User: What chemical problem does this site pose for a binder?

Model: The target is a bacterial HTH hxlR-type domain-containing protein. The site sets positively charged arginines and lysines beside tyrosines and a loop rich in valine and proline, so a binder faces both charged and greasy surfaces. Every structure and binding effect discussed here is computed, not measured.

User: The target sequence is: MVIQPPKTYSCAFTFTLDKISGKWKSLVLWYLSNGTLRYSELRKHLAPITQKMLTQTLRELEADALIVRTVYPVVPPKVEYSLTPSAQKLVPIFHMLQEWGIEVGGELGVITACGLKK

The starting binder, a nanobody numbered sequentially along its chain, is: QVQLVESGGGSVQAGGSLRLSCAASGQLSDFSYVGWFRQAPGKEREGVAALDTGDGNTYYADSVKGRFTVSLDNAKNTVYLQMNSLKPEDTALYYCAAWYADYDDDQPIEDLDYWGQGTQVTVSA

The predicted pose of the binder on its target:
């Protein structure tokens, strides 16, 4: 077993970005904000993500304690995903990010479908 | 494309043991799971054992718990099924499989990513 020292961060914002940065991680957390989802449901939301990329993303989020991976011990194992209590605190922040995107992206004319307010 | 080839099947008396092997052309540790399934004549294919390649956890059907052991040898790129205390009801065609996606109930198991051709296990009373 290799024991590694814990990573430290000079700034709390840097810590946050390390945990949720990238297109796929934040999108997974966004879709799970509405409740427990199965793998196939996440894959549909995140098309065109590959199975390998989605699986990697989910395992990283689990390792960072942002999602709960509930495994039912049958064969093949059945799995569901939900936000941890810690990750649930990000949900209002994600809504604020969406609001910024609606305002700024809408003014730039680059929002084609989702998120436009009337 | 990954090829999976099973071996080690055969005929054995009840109470006996067999060890199945499944060799892969691609790296098995790159999949999320590797495992064994079986299909008896006139029955649907059912799960027997699975191994999570990331954390090493193993999962077994209730009918084989305590008798069968799944293992992965990364150096040989081979998954094994050790079958002990065999019973006539274990008679089936045994398949090796490897897959990425976490499974859910809405999909048939036959849709897992890669399958071997199968090896026959026959257990005499």
């Amino acid at each position: 077993m290799v024991i590694q020292p814990p990573k430290t961060y000079s700034c709390a914002f840097t810590f946050t970005l390390d945990k949720i940065s990238g297109k796929w991680k934040s999108l997974v957390l966004w879709y799970l904000s509405n409740g427990t989802l199965r793998y196939s449901e996440l894959r549909k939301h995140l098309a065109p993500i590959t199975q390998k990329m989605l699986t990697q993303t989910l395992r990283e989020l689990e390792a960072d304690a942002l999602i709960v991976r509930t495994v039912y011990p049958v064969v093949p194992p059945k799995v569901e995903y939900s936000l941890t209590p810690s990750a649930q605190k990000l949900v209002p922040i994600f809504h604020m990010l969406q609001e910024w995107g609606i305002e700024v992206g809408g003014e730039l004319g680059v929002i084609t479908a989702c998120g436009l307010k009337k | 494309q990954v090829q999976l080839v099973e071996s080690g099947g055969g005929s054995v008396q009840a109470g006996g043991s067999l060890r199945l092997s499944c060799a892969a052309s691609g790296q098995l540790s790159d999949f999320s799971y590797v495992g064994w399934f079986r299909q008896a004549p006139g029955k649907e294919r059912e799960g027997v054992a699975a191994l999570d390649t990331g954390d090493g956890n193993t999962y077994y059907a209730d009918s084989v718990k305590g008798r069968f052991t799944v293992s992965l040898d990364n150096a040989k790129n081979t998954v094994y099924l050790q079958m002990n205390s065999l019973k006539p009801e274990d008679t089936a065609l045994y398949y090796c499989a490897a897959w990425y996606a976490d499974y859910d109930d809405d999909q048939p198991i036959e849709d897992l990513d890669y399958w071997g051709q199968g090896t026959q296990v026959t257990v005499s009373a």

Explain how D105E changes binding to the target.

Model: It leaves predicted binding about as is. Binder D105, in CDR3, rests against target K78 and forms a salt bridge with it. Glutamate carries the same charge one carbon farther out and does the same job. The starting design remains the incumbent, the best so far, against which the next candidate is judged.

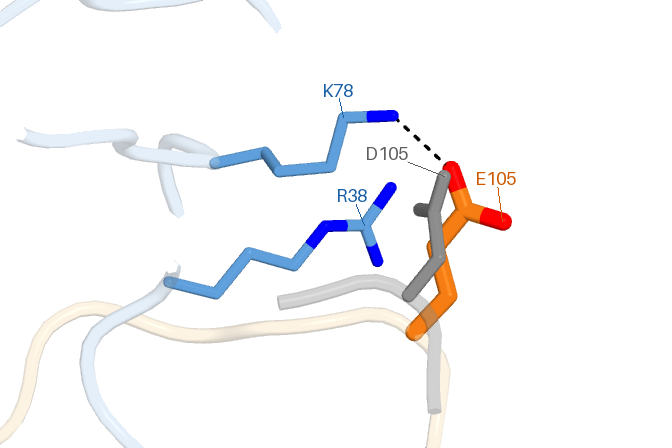
D105E near target R38 and K78, with the old side chain gray, the new one orange and target residues blue. Each close-up shows one of several predicted models, with close polar atoms joined by dashes; the description keeps to bonds found in a majority of the models.

User: Verdict on A101D?

Model: Beneficial, by prediction. Binder A101, in CDR3, touches only target Y39. Aspartate keeps that contact, adds one with target V79, forms a salt bridge with R69 and both touches and hydrogen-bonds to Y81. A carboxylate seems well suited to this meeting of a positive charge and a hydroxyl.

In CDR1, binder S29 gains a backbone hydrogen bond to target R59, and binder D30 pairs with target K52. Some contacts go, including binder F37's with target V75 and binder D52's salt bridge with target R59. This candidate becomes the incumbent.

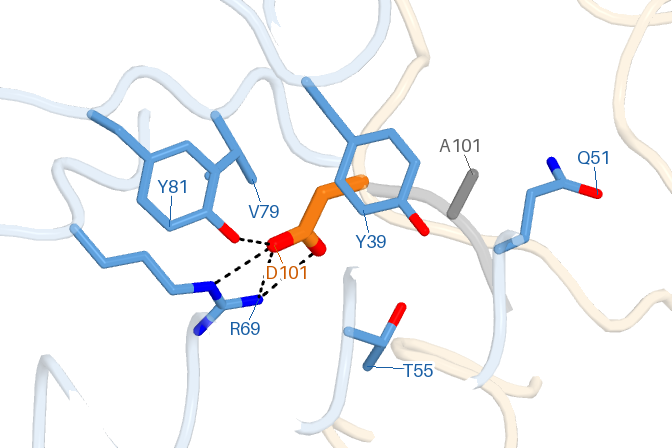
A101D among target Y39, Q51, T55, R69, V79 and Y81.

User: True or false: F31L would boost the binder's affinity for the target.

Model: True, predicted affinity goes up. Binder position 31, in CDR1, hydrogen-bonds to target R59 through its backbone with either side chain. Elsewhere, binder F37 regains target V75, while binder Y100 stops touching target Y39 and binder D101 no longer packs against target Y81. These contacts don't explain the gain. F31L joins A101D in the incumbent.

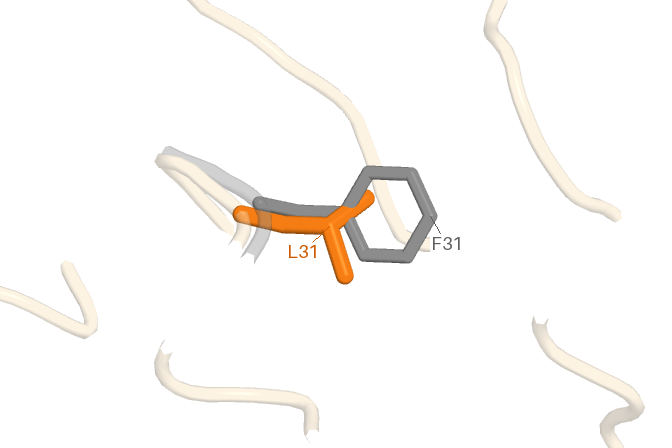
F31L, with no target residue close enough to be drawn.

User: How does D52E change binding?

Model: It sharply erodes predicted binding. Binder D52, in CDR2, forms a salt bridge with target R69, and glutamate does too. However, binder S29 loses target R59 and binder D30 loses target K52. Fitting the longer side chain against the same arginine may shift the binder enough to loosen CDR1. D52 stays.

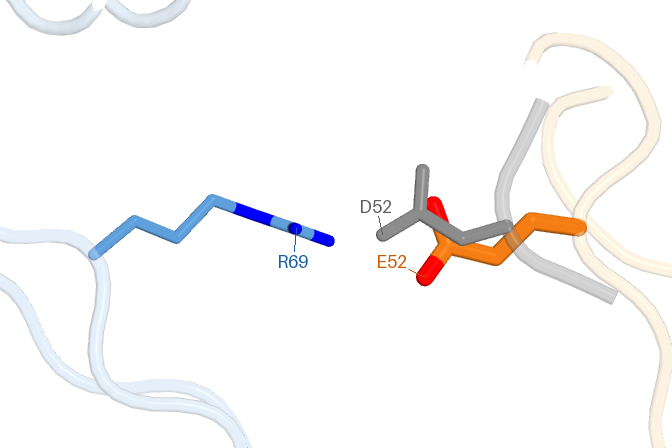
D52E beside target R69.

User: Verdict on D101V?

Model: Strongly detrimental in the model. Valine still touches target Y39 and picks up Q51, but gives up V79, the salt bridge with R69 and the hydrogen bond to Y81. Binder S29 and D30 also lose their partners. Nonpolar bulk apparently cannot stand in for the carboxylate, so the incumbent keeps D101.

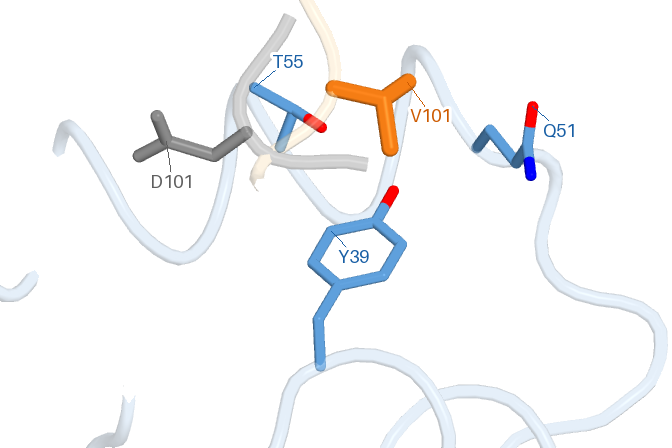
D101V near target Y39, Q51 and T55, with the old binder laid onto the new pose.

User: True or false: Y100Q would boost affinity.

Model: False; computed affinity drops steeply. Binder Y100, in CDR3, lies against Q51, K52 and T55 on a target helix, whereas glutamine reaches only Q51. Binder D105 gains a salt bridge with target K78, but binder S29 and L31 lose their backbone bonds to target R59, and binder D30 no longer rests on target K52. The broad ring may help hold CDR1 against the target. Y100 stays.

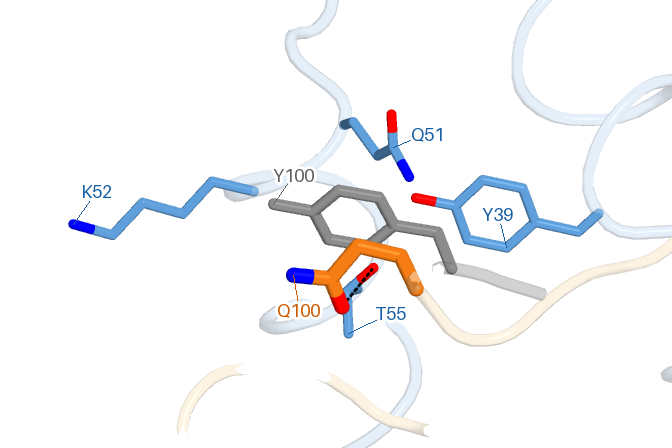
Y100Q facing target Y39, Q51, K52 and T55.

User: What does A50L do to binding?

Model: It badly erodes modelled binding. Binder A50, in CDR2, sits against target P77. Leucine touches both P77 and V75, but binder F37 loses target V75, and binder Y59 loses target V71 and P73. The extra bulk probably crowds the target's loop away from those aromatic side chains. Alanine is retained.

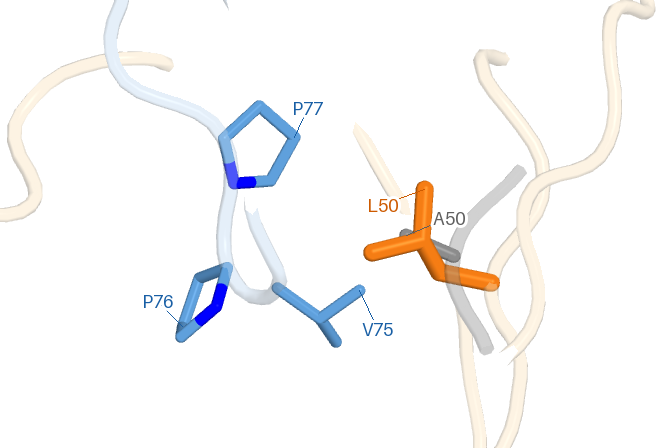
A50L beside target V75, P76 and P77.

User: Verdict on D105E, now made in the incumbent carrying A101D/F31L?

Model: Predicted to be beneficial. In this incumbent, binder D105 forms a salt bridge with target R38 rather than K78. Glutamate pairs with both and also lies against K78. Its extra length plausibly lets it span the two charges here, whereas in the starting design it only reproduces aspartate's contacts. A change's value can thus depend on the rest of the binder. The incumbent now carries A101D/F31L/D105E.

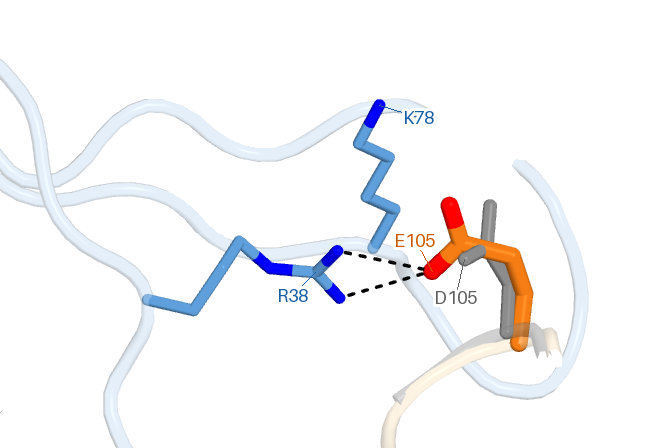
D105E with target R38 and K78.

User: True or false: Y103V would raise affinity.

Model: False; expected affinity goes down. Binder Y103, in CDR3, touches target P76 and makes a backbone hydrogen bond to target R38. Valine preserves the proline contact but loses the bond. Because that bond comes from the backbone, the effect is probably indirect, with the branched side chain perhaps reshaping the loop. Y103 stays.

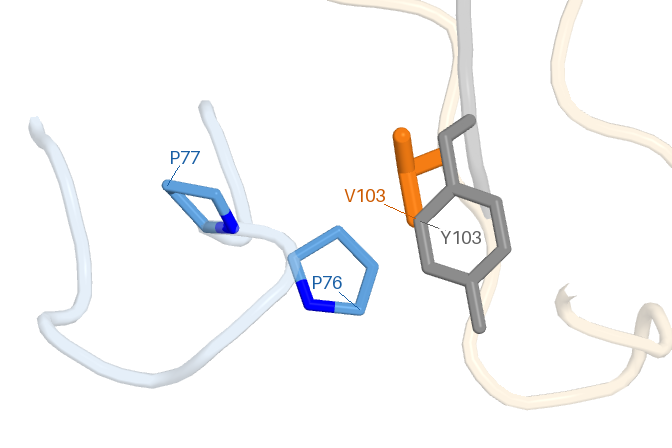
Y103V near target P76 and P77.

User: Explain briefly how D101S changes binding.

Model: It greatly erodes predicted binding. Serine touches only target Y39, losing aspartate's links to R69, V79 and Y81. Binder S29, L31 and T53 also lose their hydrogen bonds to target R59. Alanine, valine and serine all fare worse than aspartate here, which suggests that the position needs the charged group and that mere polarity is insufficient. D101 stays.

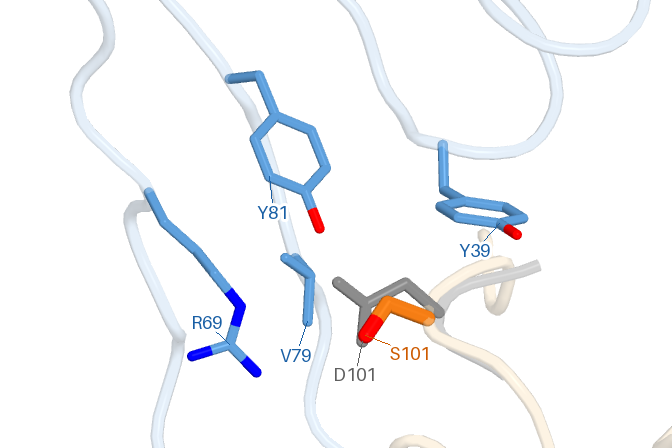
D101S among target Y39, R69, V79 and Y81.

User: Verdict on Y33M?

Model: Highly detrimental, as computed. Binder Y33, in CDR1, hydrogen-bonds to target R69 while lying against P77 and V79. Methionine keeps only P77. Binder D102 gains contacts with target R38 and V79, but binder F37, T53 and Y100 lose target V75, R59 and T55, respectively. Tyrosine likely suits this spot because it offers a ring to the nonpolar residues and a hydroxyl to the arginine. It stays.

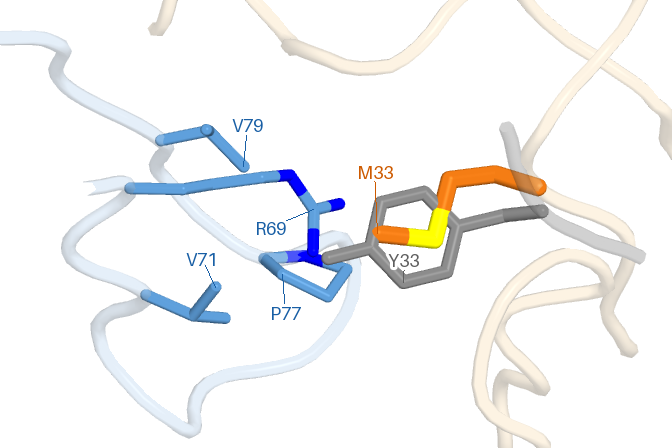
Y33M near target R69, V71, P77 and V79.

User: True or false: Y100K would boost affinity.

Model: False; modelled affinity falls a long way. In the current incumbent, binder Y100 touches target Y39 as well as Q51, K52 and T55. Lysine keeps only Q51, and binder S29 and D30 lose their CDR1 contacts. A positive charge near target K52 may be unwelcome, but neutral glutamine suffers too, so the missing ring is the likelier cause. The incumbent is unchanged.

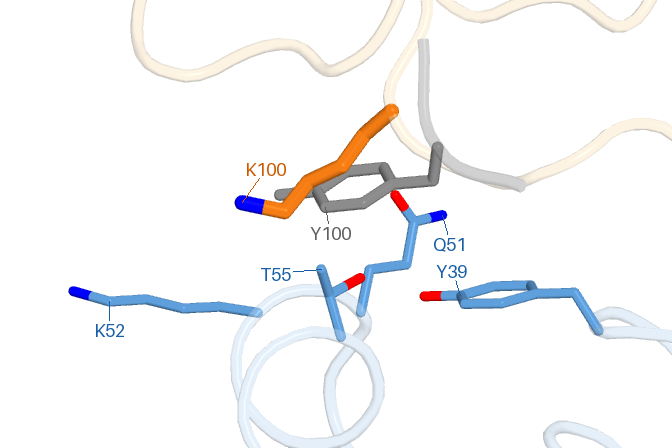
Y100K facing target Y39, Q51, K52 and T55.

User: And how does Y100N change binding?

Model: It severely erodes computed binding. Asparagine touches target Q51 and adds a hydrogen bond to it, but lacks tyrosine's contacts with Y39, K52 and T55. Binder S29 and D30 again let go of the target. The new polar bond seems a poor trade for broad packing, and Y100 remains.

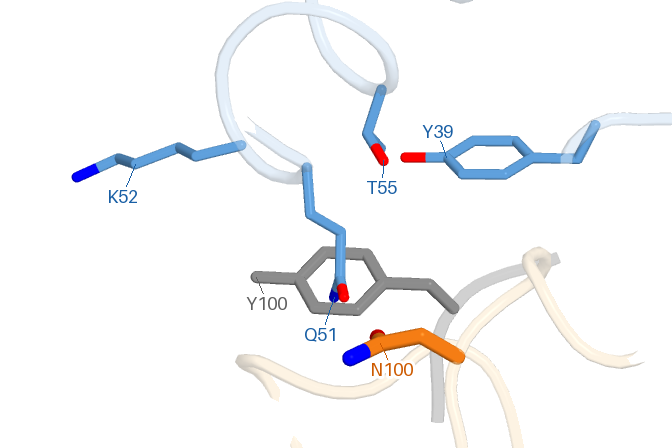
Y100N facing target Y39, Q51, K52 and T55.

User: Verdict on Y33R?

Model: Very detrimental, by prediction. Arginine keeps tyrosine's contact with target P77, but loses V79 and replaces the hydrogen bond to R69 with a nearby like charge. Binder S32 and D102 gain polar contacts, while binder S29 and L31 lose target R59 and binder F37 loses target V75. Repulsion probably contributes, although the result with uncharged methionine suggests that losing tyrosine is costly in itself. Y33 stays.

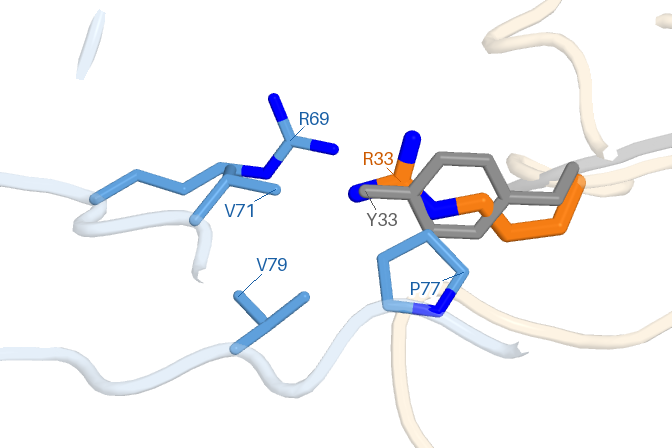
Y33R near target R69, V71, P77 and V79.

User: True or false: Y100A would boost affinity.

Model: False; predicted affinity drops sharply. Of tyrosine's partners, alanine reaches only target Q51. Binder D30 loses its salt bridge with target K52, and binder L31 and T53 lose their bonds to target R59. Small, polar and charged replacements all give up the same spread of contacts, which points to the large, flat ring as what matters. The incumbent stands.

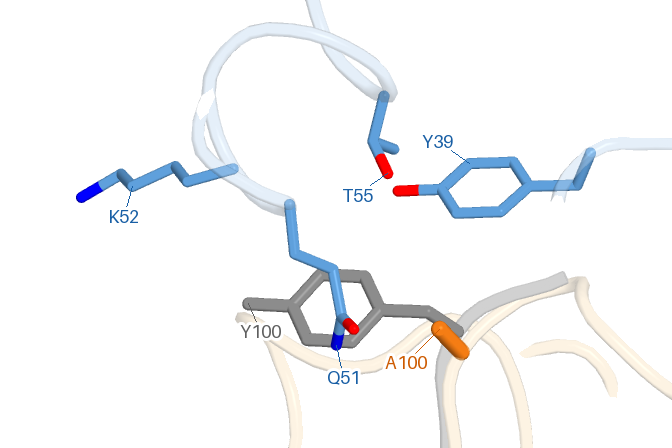
Y100A facing target Y39, Q51, K52 and T55.

User: Which design is best overall?

Model: The one carrying F31L/A101D/D105E. It is predicted to bind far better than the start, and its modelled interface is confident.

Its sequence is: QVQLVESGGGSVQAGGSLRLSCAASGQLSDLSYVGWFRQAPGKEREGVAALDTGDGNTYYADSVKGRFTVSLDNAKNTVYLQMNSLKPEDTALYYCAAWYDDYDEDQPIEDLDYWGQGTQVTVSA

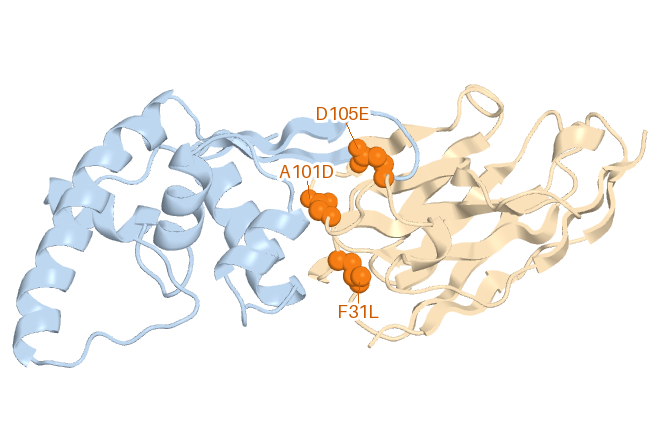
The final complex, with the target pale blue, the binder pale orange and side chains that differ from the start as orange spheres.

User: What does this target want from a binder?

Model: The predictions favor acidic side chains of the appropriate length against its positive charges. Binder D52 and D101 pair with target R69, and in the final design binder E105 spans target R38 and K78. Binder D30, D102 and D104 add salt bridges, though no change tests them.

Tyrosines are favored at binder 33, beside target R69, P77 and V79, at 100, across target Y39, Q51, K52 and T55, and at 103, by target P76. A small residue at binder 50 appears to leave room for binder F37 and Y59 to meet the target's valines and prolines. Leucine is preferred to phenylalanine at binder 31, for unclear reasons.

The predictions argue against removing the charge at binder 101, lengthening 52, enlarging 50, putting a positive charge at 33 or giving up those tyrosine rings. Most of the large predicted losses also weaken CDR1's hold on target K52 or R59, so a contact gained locally needs weighing against what slips elsewhere.